The target was a DUF2190 family protein from unclassified Candidatus Hydrogenedentes.

Target sequence, possibly one domain of the protein: MAFGAMGGPISGLIITCKTPDTGTVALEAGDAVKLTGDYEISNAFAEGDRVFGEAMADCAENGAAVPVRVRGVCVFRYSGTAPAVDGVSGVTPSTEAGRVLVADTSAARGLAVKVNPEAGTVEVLL

Starting nanobody (VHH), numbered sequentially along the chain: EVQLVESGGGLVQAGGSLRLSCVASGINYRLEDAAWYRQPPGNERDWVATIADDQTFYADSVKGRFTVSRDNAKNTLYLQMNSLEPEDTATYYCWDFRRRIWGQGTLVTVSS

The two are predicted to dock like this:
Amino acid sequence: MAFGAMGGPISGLIITCKTPDTGTVALEAGDAVKLTGDYEISNAFAEGDRVFGEAMADCAENGAAVPVRVRGVCVFRYSGTAPAVDGVSGVTPSTEAGRVLVADTSAARGLAVKVNPEAGTVEVLL
Amino acid sequence: EVQLVESGGGLVQAGGSLRLSCVASGINYRLEDAAWYRQPPGNERDWVATIADDQTFYADSVKGRFTVSRDNAKNTLYLQMNSLEPEDTATYYCWDFRRRIWGQGTLVTVSS
């Protein structure tokens, strides 16, 4: 691993999921998603939802297959001001679809390992 | 400075084949998890294929016809496109998941 290439190569688990059969679908690559049913995922969060993984493709179709990274280092867009890596915080859903907040709460998933304020992203080990 | 440069596009008859390349260049830059997208004329960009953790995933519209692959020694992503249809006409882009950068695109035109 060369200097400046921290966190790569990344090994993880990507599985095929599907978008909901009804409703509006506006999934973008890099979106955080929740699990809403049997392999069904959505980027539209409500209170109490938890991050399941990272969408690895765009999709605007209902009932369509989408690859989702569910283990390993995910790259999410965060909401609000740039967070910091503190060694204990993971991520919770943001009110903005597909985005996350770095948090140290019981609802948080994973561990934040790098913040890139220029890209507005956080890398999270799930 | 890092960049992605697509090539291999052109005019091809329906039923034909093309192989697109995306060369990643830059000091200490290795393309890892990556995807192909395409933007048909006058439309939004559509996901085509993803290669990540040595697994490949395809949009339903291209499954069985397109193959994404990678040559790590050349730092190059490929898209083999077979049985091309007029609906495959688009500008094709490669995407780096970690750096969140696009290439400049290569135009594929499929005539009837």
């Amino acid at each position: 691993m060369a200097f400046g290439a921290m966190g790569g190569p990344i090994s993880g688990l990507i599985i095929t999921c599907k978008t909901p059969d009804t409703g509006t679908v506006a999934l973008e690559a890099g979106d955080a998603v929740k699990l809403t049913g049997d392999y069904e995922i959505s980027n539209a969060f409500a209170e109490g939802d938890r991050v399941f993984g990272e969408a690895m493709a765009d999709c605007a179709e209902n009932g369509a297959a989408v690859p989702v990274r569910v283990r390993g280092v995910c790259v999410f867009r965060y909401s609000g001001t740039a967070p910091a890596v503190d060694g204990v915080s993971g991520v919770t859903p943001s009110t903005e679809a597909g985005r996350v907040l770095v948090a140290d709460t019981s609802a948080a998933r994973g561990l934040a390992v790098k913040v890139n304020p220029e890209a507005g992203t956080v890398e999270v080990l799930l | 400075e890092v960049q992605l440069v697509e090539s291999g596009g052109g005019l091809v008859q329906a039923g034909g084949s093309l192989r697109l390349s995306c060369v990643a260049s830059g000091i200490n830059y290795r393309l890892e998890d990556a995807a192909w997208y395409r933007q048909p004329p006058g439309n939004e960009r559509d996901w085509v294929a993803t290669i990540a953790d040595d697994q490949t995933f395809y949009a339903d519209s291209v499954k069985g016809r397109f193959t994404v692959s990678r040559d790590n020694a050349k730092n190059t992503l490929y898209l083999q496109m077979n049985s091309l249809e007029p609906e495959d006409t688009a500008t094709y882009y490669c995407w780096d998941f970690r750096r969140r950068i696009w290439g400049q695109g290569t135009l594929v035109t499929v005539s009837s």

All structures and effects on binding described here were computed from a model's assessment of the interface, and none was measured.

Round 1 made the change F57P in the starting design, which served as the first template (the best design so far). The binder's Phe57, in CDR2, had packed against the target's Ile14 and Pro67. Predicted binding was weaker, and the variant could not be placed reliably on the target. Proline probably covered less of this hydrophobic patch, and it may also have strained the backbone.

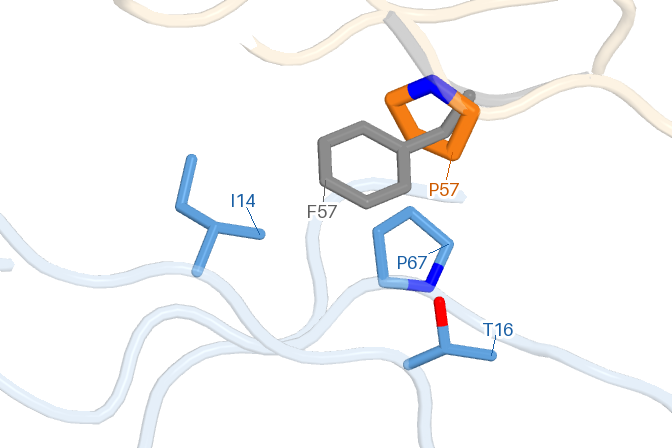
F57P overlaid on the template's pose, with the old side chain gray, the new one orange and the target's Ile14, Thr16 and Pro67 blue. Here and below, any dashes link polar atoms that lie close in one sampled model; some don't hold up in repeat predictions, and the text doesn't count them.

Round 2 combined T50V and D53F in CDR2. The binder's Thr50 had hydrogen-bonded to the backbone of target Met56. Asp53 had formed a salt bridge with target Arg69, and both packed on target Gly12 and hydrogen-bonded to its backbone. The pair was predicted to be deleterious and left the binding mode uncertain. Both changes removed polar groups and one added considerable bulk, but this round could not separate their effects.

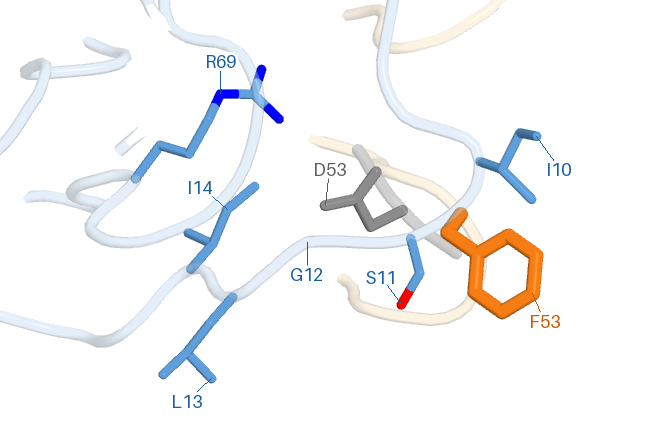
D53F beside target residues Ile10 through Ile14 and Arg69.

Round 3 tried F57M, again replacing the ring that lay against target Ile14 and Pro67. This was predicted to weaken binding, and no dependable pose emerged. Methionine is hydrophobic too, so the patch may have needed the flat, rigid face of an aromatic ring.

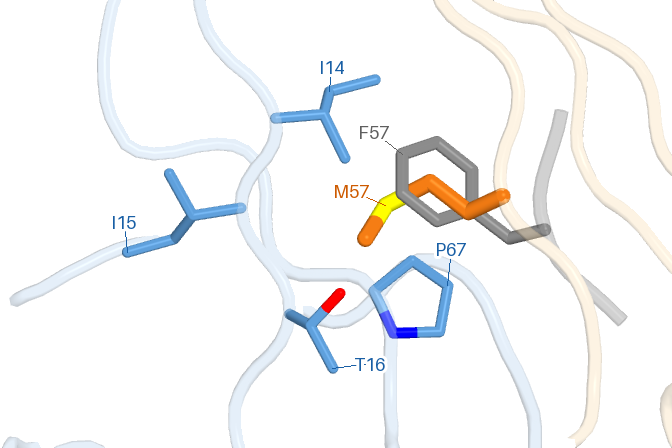
F57M with the target's Ile14, Thr16 and Pro67.

In round 4, A52Y changed a CDR2 alanine that only grazed target Ile14, Met56 and Arg69. The change was predicted to be damaging, with no clear placement of the binder. The light contacts of alanine may have reflected a tight space with no room for a ring.

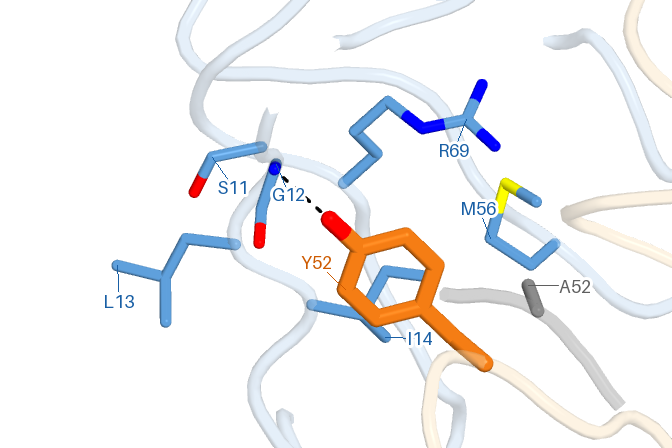
A52Y among target residues Gly12, Ile14, Met56 and Arg69.

Round 5 paired D33K with F57P. The binder's Asp33, in CDR1, had made a salt bridge with target Arg69, while Phe57 covered target Ile14 and Pro67. Predicted binding was weaker and the pose was unresolved. Lysine would be expected to repel Arg69, but F57P had been unfavorable alone, so the cost of reversing the charge was unknown.

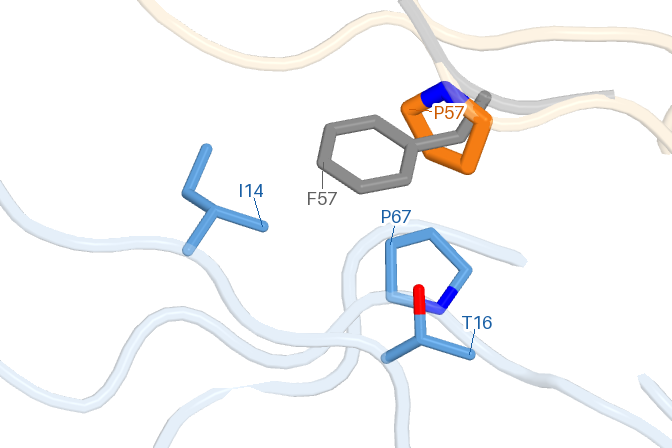
F57P laid onto the template's pose near target Ile14, Thr16 and Pro67.

Round 6 applied D33Q and D53M. Both binder aspartates had formed salt bridges with target Arg69, and Asp53 also touched target Gly12. Together the changes were predicted to weaken binding, and the model did not settle on a complex. Leaving Arg69 without either acidic partner was a plausible cause, as was the longer side chain at 53.

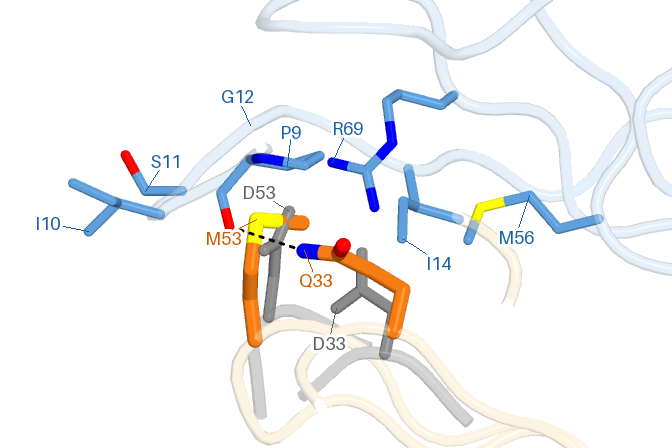
D33Q and D53M with the target's Pro9, Gly12, Ile14 and Arg69.

Round 7 brought together E32N in CDR1 and F97S in CDR3. The binder's Glu32 had rested on target Gly8 and Pro9, and Phe97 on target Ala29 and Met56. The combination was predicted to be deleterious, and its geometry was uncertain. Both replacements were smaller, so packing could have been lost at either site.

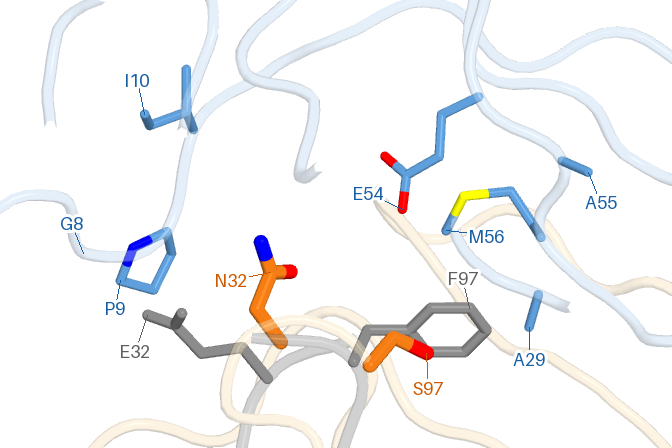
E32N and F97S with target residues Gly8, Pro9, Ala29 and Met56.

Round 8 tested N28L and R100D. The binder's Asn28, in CDR1, had brushed target Ala2 and Phe3. Arg100, in CDR3, had hydrogen-bonded to the backbone of target Ala29 and packed on target Thr121, while lying near the target's positively charged Arg77. Predicted binding came out weaker, without a trustworthy pose. Aspartate might have suited Arg77 in charge, but it lacks arginine's reach and hydrogen-bond donors. The leucine could also have been responsible.

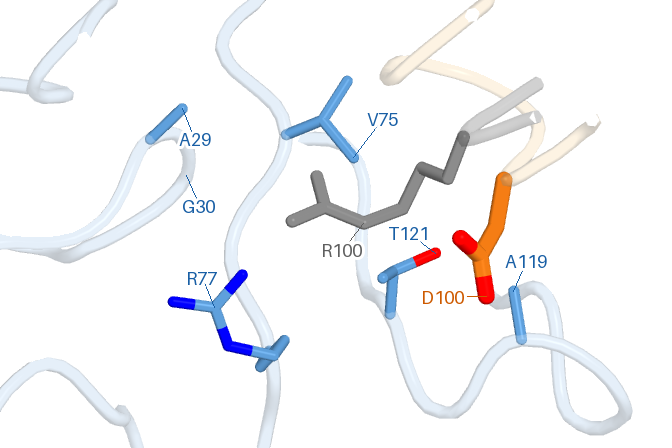
R100D near the target's Ala29, Val75, Arg77 and Thr121.

In round 9, D33W replaced a binder aspartate that paired with target Arg69. It was predicted to be damaging, and the binder could not be positioned with any certainty. The likely reason was the loss of the salt bridge, perhaps compounded by crowding from the indole ring.

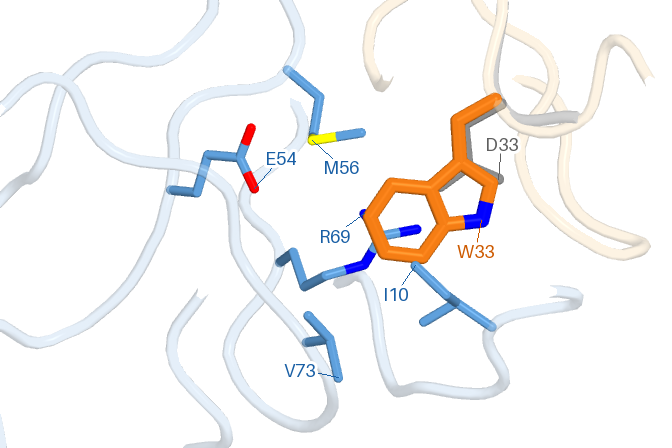
D33W superimposed on the template's pose with target Ile10, Glu54, Met56 and Arg69.

Round 10 examined T50V alone, at the binder threonine that hydrogen-bonded to the backbone of target Met56. The change was predicted to weaken binding and gave no reliable pose. Valine is nearly the same shape as threonine but has a methyl in place of the hydroxyl, which suggested that the hydrogen bond mattered.

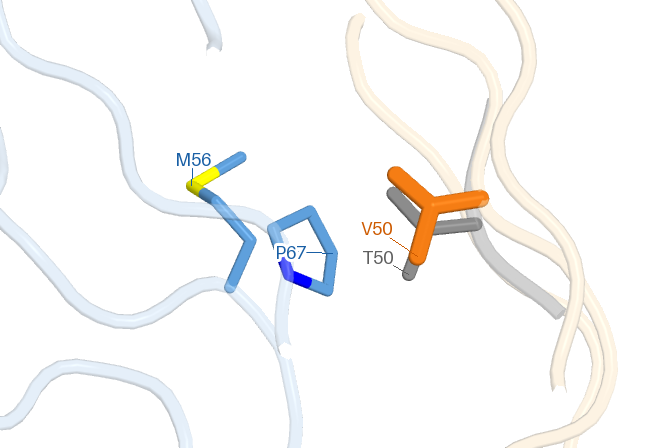
T50V next to the target's Met56 and Pro67.

Round 11 introduced A52L where the binder's alanine lightly touched target Ile14, Met56 and Arg69. Predicted binding was weaker, and the arrangement of the complex was unclear. As with tyrosine, a larger side chain probably did not fit, even with hydrophobic neighbors available.

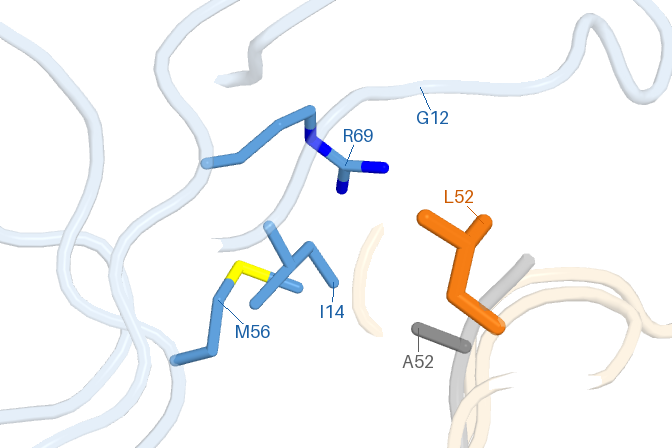
A52L with target residues Gly12, Ile14, Met56 and Arg69.

Round 12 made N28G in CDR1 and D54G in CDR2. The binder's Asn28 had only skimmed target Ala2 and Phe3, and Asp54 had no consistent contact with the target. The pair was predicted to be beneficial, and both changes entered the template. Neither glycine steadily touched the target. Elsewhere, binder Arg100 gained a hydrogen bond to the backbone of target Val75, and binder Arg98 lost one to the backbone of target Gly7. The glycines may have let the loops settle differently, but the contacts did not clearly explain the gain or show which change supplied it.

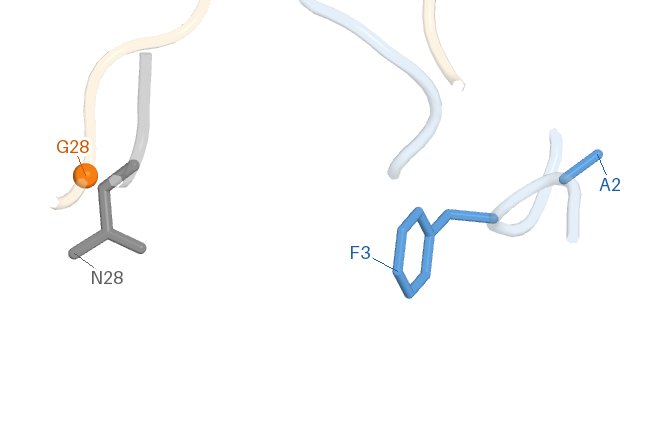
N28G near the target's Ala2 and Phe3.

Round 13 added D53F and R98K to the new template. Here the binder's Asp53 had packed on target Gly12 and paired with target Arg69, while Arg98 in CDR3 packed on target Glu123 and formed a salt bridge with it. These changes were predicted to be deleterious, and the pose was left in doubt. Phenylalanine may have been too large beside Gly12, or lysine may have paired less well with Glu123 despite keeping the charge.

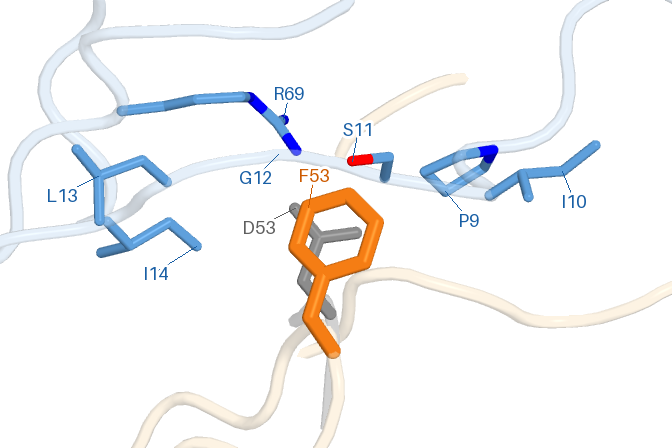
D53F alongside the target's Pro9 through Ile14 and Arg69.

Round 14 tried T50P at the binder residue that hydrogen-bonded to the backbone of target Met56. Predicted binding was much weaker, with no credible placement. Like valine, proline lacks the hydroxyl. It also removes a backbone NH and restricts the chain, which could account for the larger penalty.

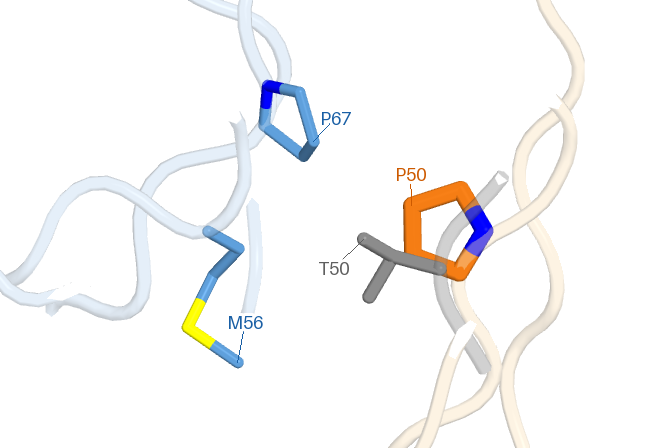
T50P with target residues Met56 and Pro67.

In round 15, D53A replaced the binder aspartate that lay on target Gly12 and formed a salt bridge with target Arg69. It was predicted to strengthen binding greatly and was carried into the template. Ala53 packed on target Gly12 and Ile14. Binder Trp95 gained packing on target Ala29, although binder Asp60 came near the similarly charged target Glu61. The salt bridge from position 53 was apparently dispensable. A methyl group may have fitted this snug spot without the cost of burying a charge, whereas the phenylalanine and methionine tried in earlier pairs may have been too bulky.

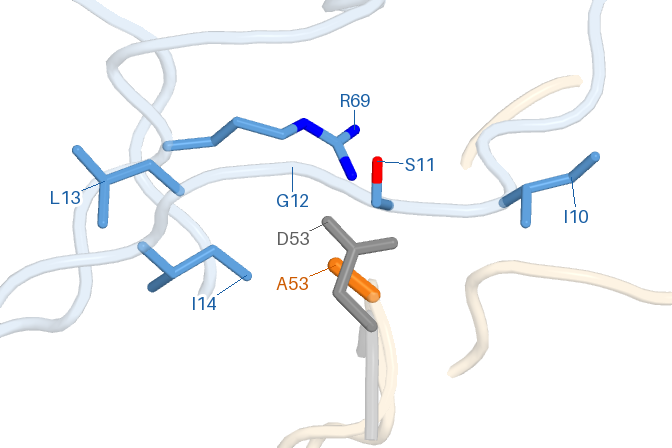
D53A beside the target's Gly12, Ile14 and Arg69.

Round 16 tested D33Q alone, at the binder aspartate that still formed a salt bridge with target Arg69. The change was predicted to be highly damaging. Gln33 hydrogen-bonded to Arg69, but binder Ala53 lost its packing on target Gly12 and binder Trp95 its packing on target Ala29. Binder Arg98 also moved away from the like charge of target Lys114. A neutral hydrogen bond seemed a poor substitute for the ion pair, in keeping with the lysine and tryptophan variants.

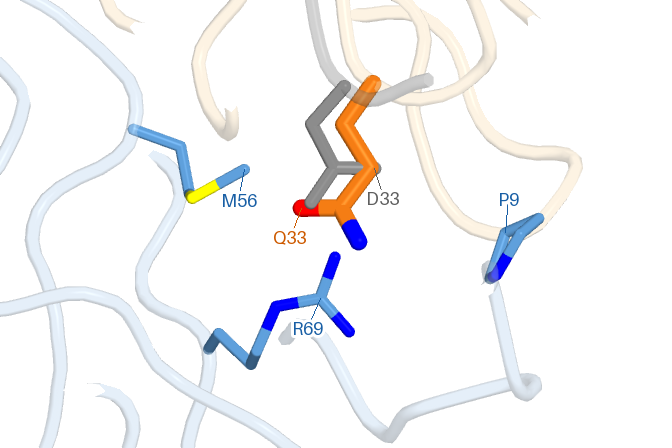
D33Q with the target's Pro9, Met56 and Arg69.

Round 17 made F57E at the binder ring that packed on target Ile14 and Pro67. Predicted binding was far weaker, and the model found no convincing pose. Glutamate would both remove the ring and put a charge against nonpolar side chains, which probably explained why the drop was so large.

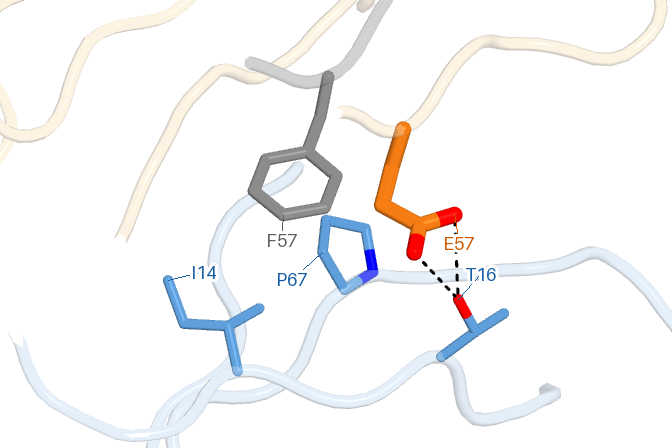
F57E near target residues Ile14, Thr16 and Pro67.

Round 18 introduced E32H in CDR1, where the binder's glutamate had packed on target Gly8. This was predicted to weaken binding substantially. His32 made only glancing contact with target Pro9 and Ile10. Binder Trp95 lost its packing on target Ala29, and binder Asp60 no longer sat near target Glu61. The shorter, stiffer side chain may have followed the target's loop poorly and shifted the binder.

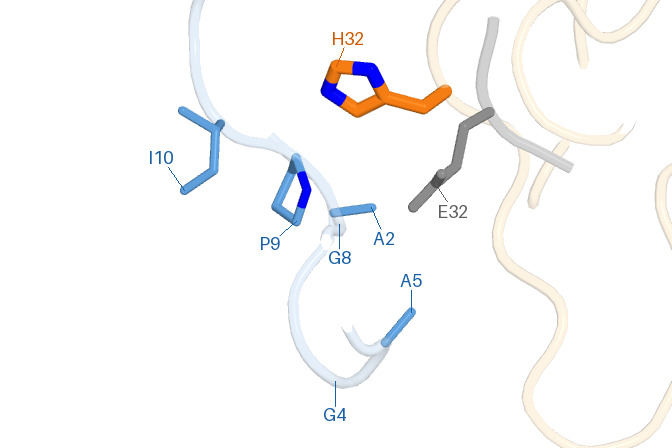
E32H with the target's Gly8, Pro9 and Ile10.

Round 19 tried R99Y in CDR3, where the binder's arginine had only slight contact with target Ala119. The change was predicted to be advantageous and was kept. Tyr99 lightly touched target Lys114, Asn116 and Ala119. The backbone of binder Arg98 gained a hydrogen bond to target Thr121, and binder Asp60 was no longer close to target Glu61. Removing a positive charge near Lys114 may have helped CDR3 settle, since the tyrosine's own contacts seemed too light to explain the gain.

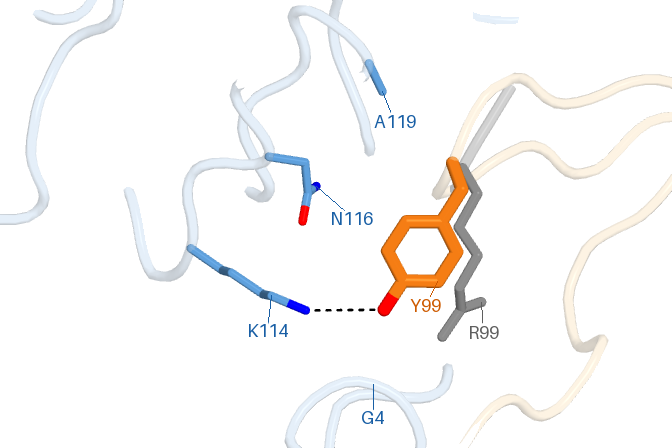
R99Y near target residues Lys114, Asn116 and Ala119.

The best design overall carried N28G, D53A, D54G and R99Y. Its predicted binding was much stronger than that of the starting nanobody, and its interface was modelled with confidence.

Final sequence: EVQLVESGGGLVQAGGSLRLSCVASGIGYRLEDAAWYRQPPGNERDWVATIAAGQTFYADSVKGRFTVSRDNAKNTLYLQMNSLEPEDTATYYCWDFRYRIWGQGTLVTVSS

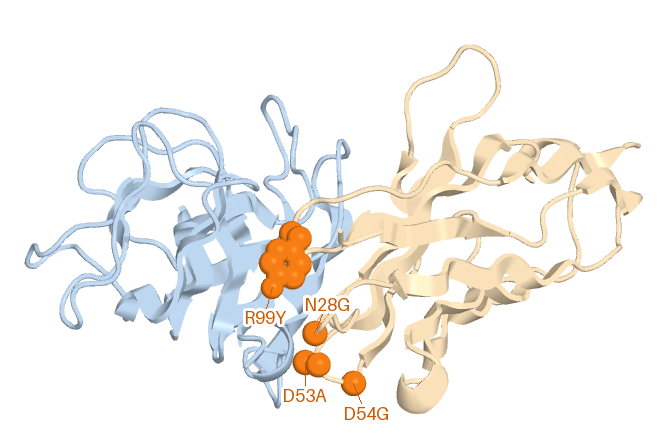
The final complex, with the target pale blue, the binder pale orange and the changed side chains (N28G, D53A, D54G and R99Y) as orange spheres.

Against this target, the predictions favored a binder with an aspartate at 33 to pair with target Arg69, a threonine at 50 to hydrogen-bond to the backbone of target Met56, and a phenylalanine at 57 to cover target Ile14 and Pro67. They favored small side chains at 52 and 53, particularly alanine at 53 against target Gly12. Glutamate was preferred at 32, along target Gly8 and Pro9, and tyrosine over arginine at 99. Glycines at 28 and 54 were favored as a pair.

The rest of the modelled interface was not tested one position at a time. In the binder's framework, Tyr37 hydrogen-bonded to target Asp58, and Trp47 packed on target Ala57 and Asp58. In CDR3, Trp95 and Phe97 covered target Ala29, with Phe97 also reaching target Met56. Binder Arg98 paired with target Glu123, and binder Arg100 hydrogen-bonded to the backbone of target Val75 while packing on target Arg77, Ala119 and Thr121.

The predictions argued against bulk at binder position 52 and probably 53, and against losing the charge at 33, the hydroxyl at 50 or the ring at 57. The largest predicted penalties came from proline at 50, glutamate at 57, glutamine at 33 and histidine at 32.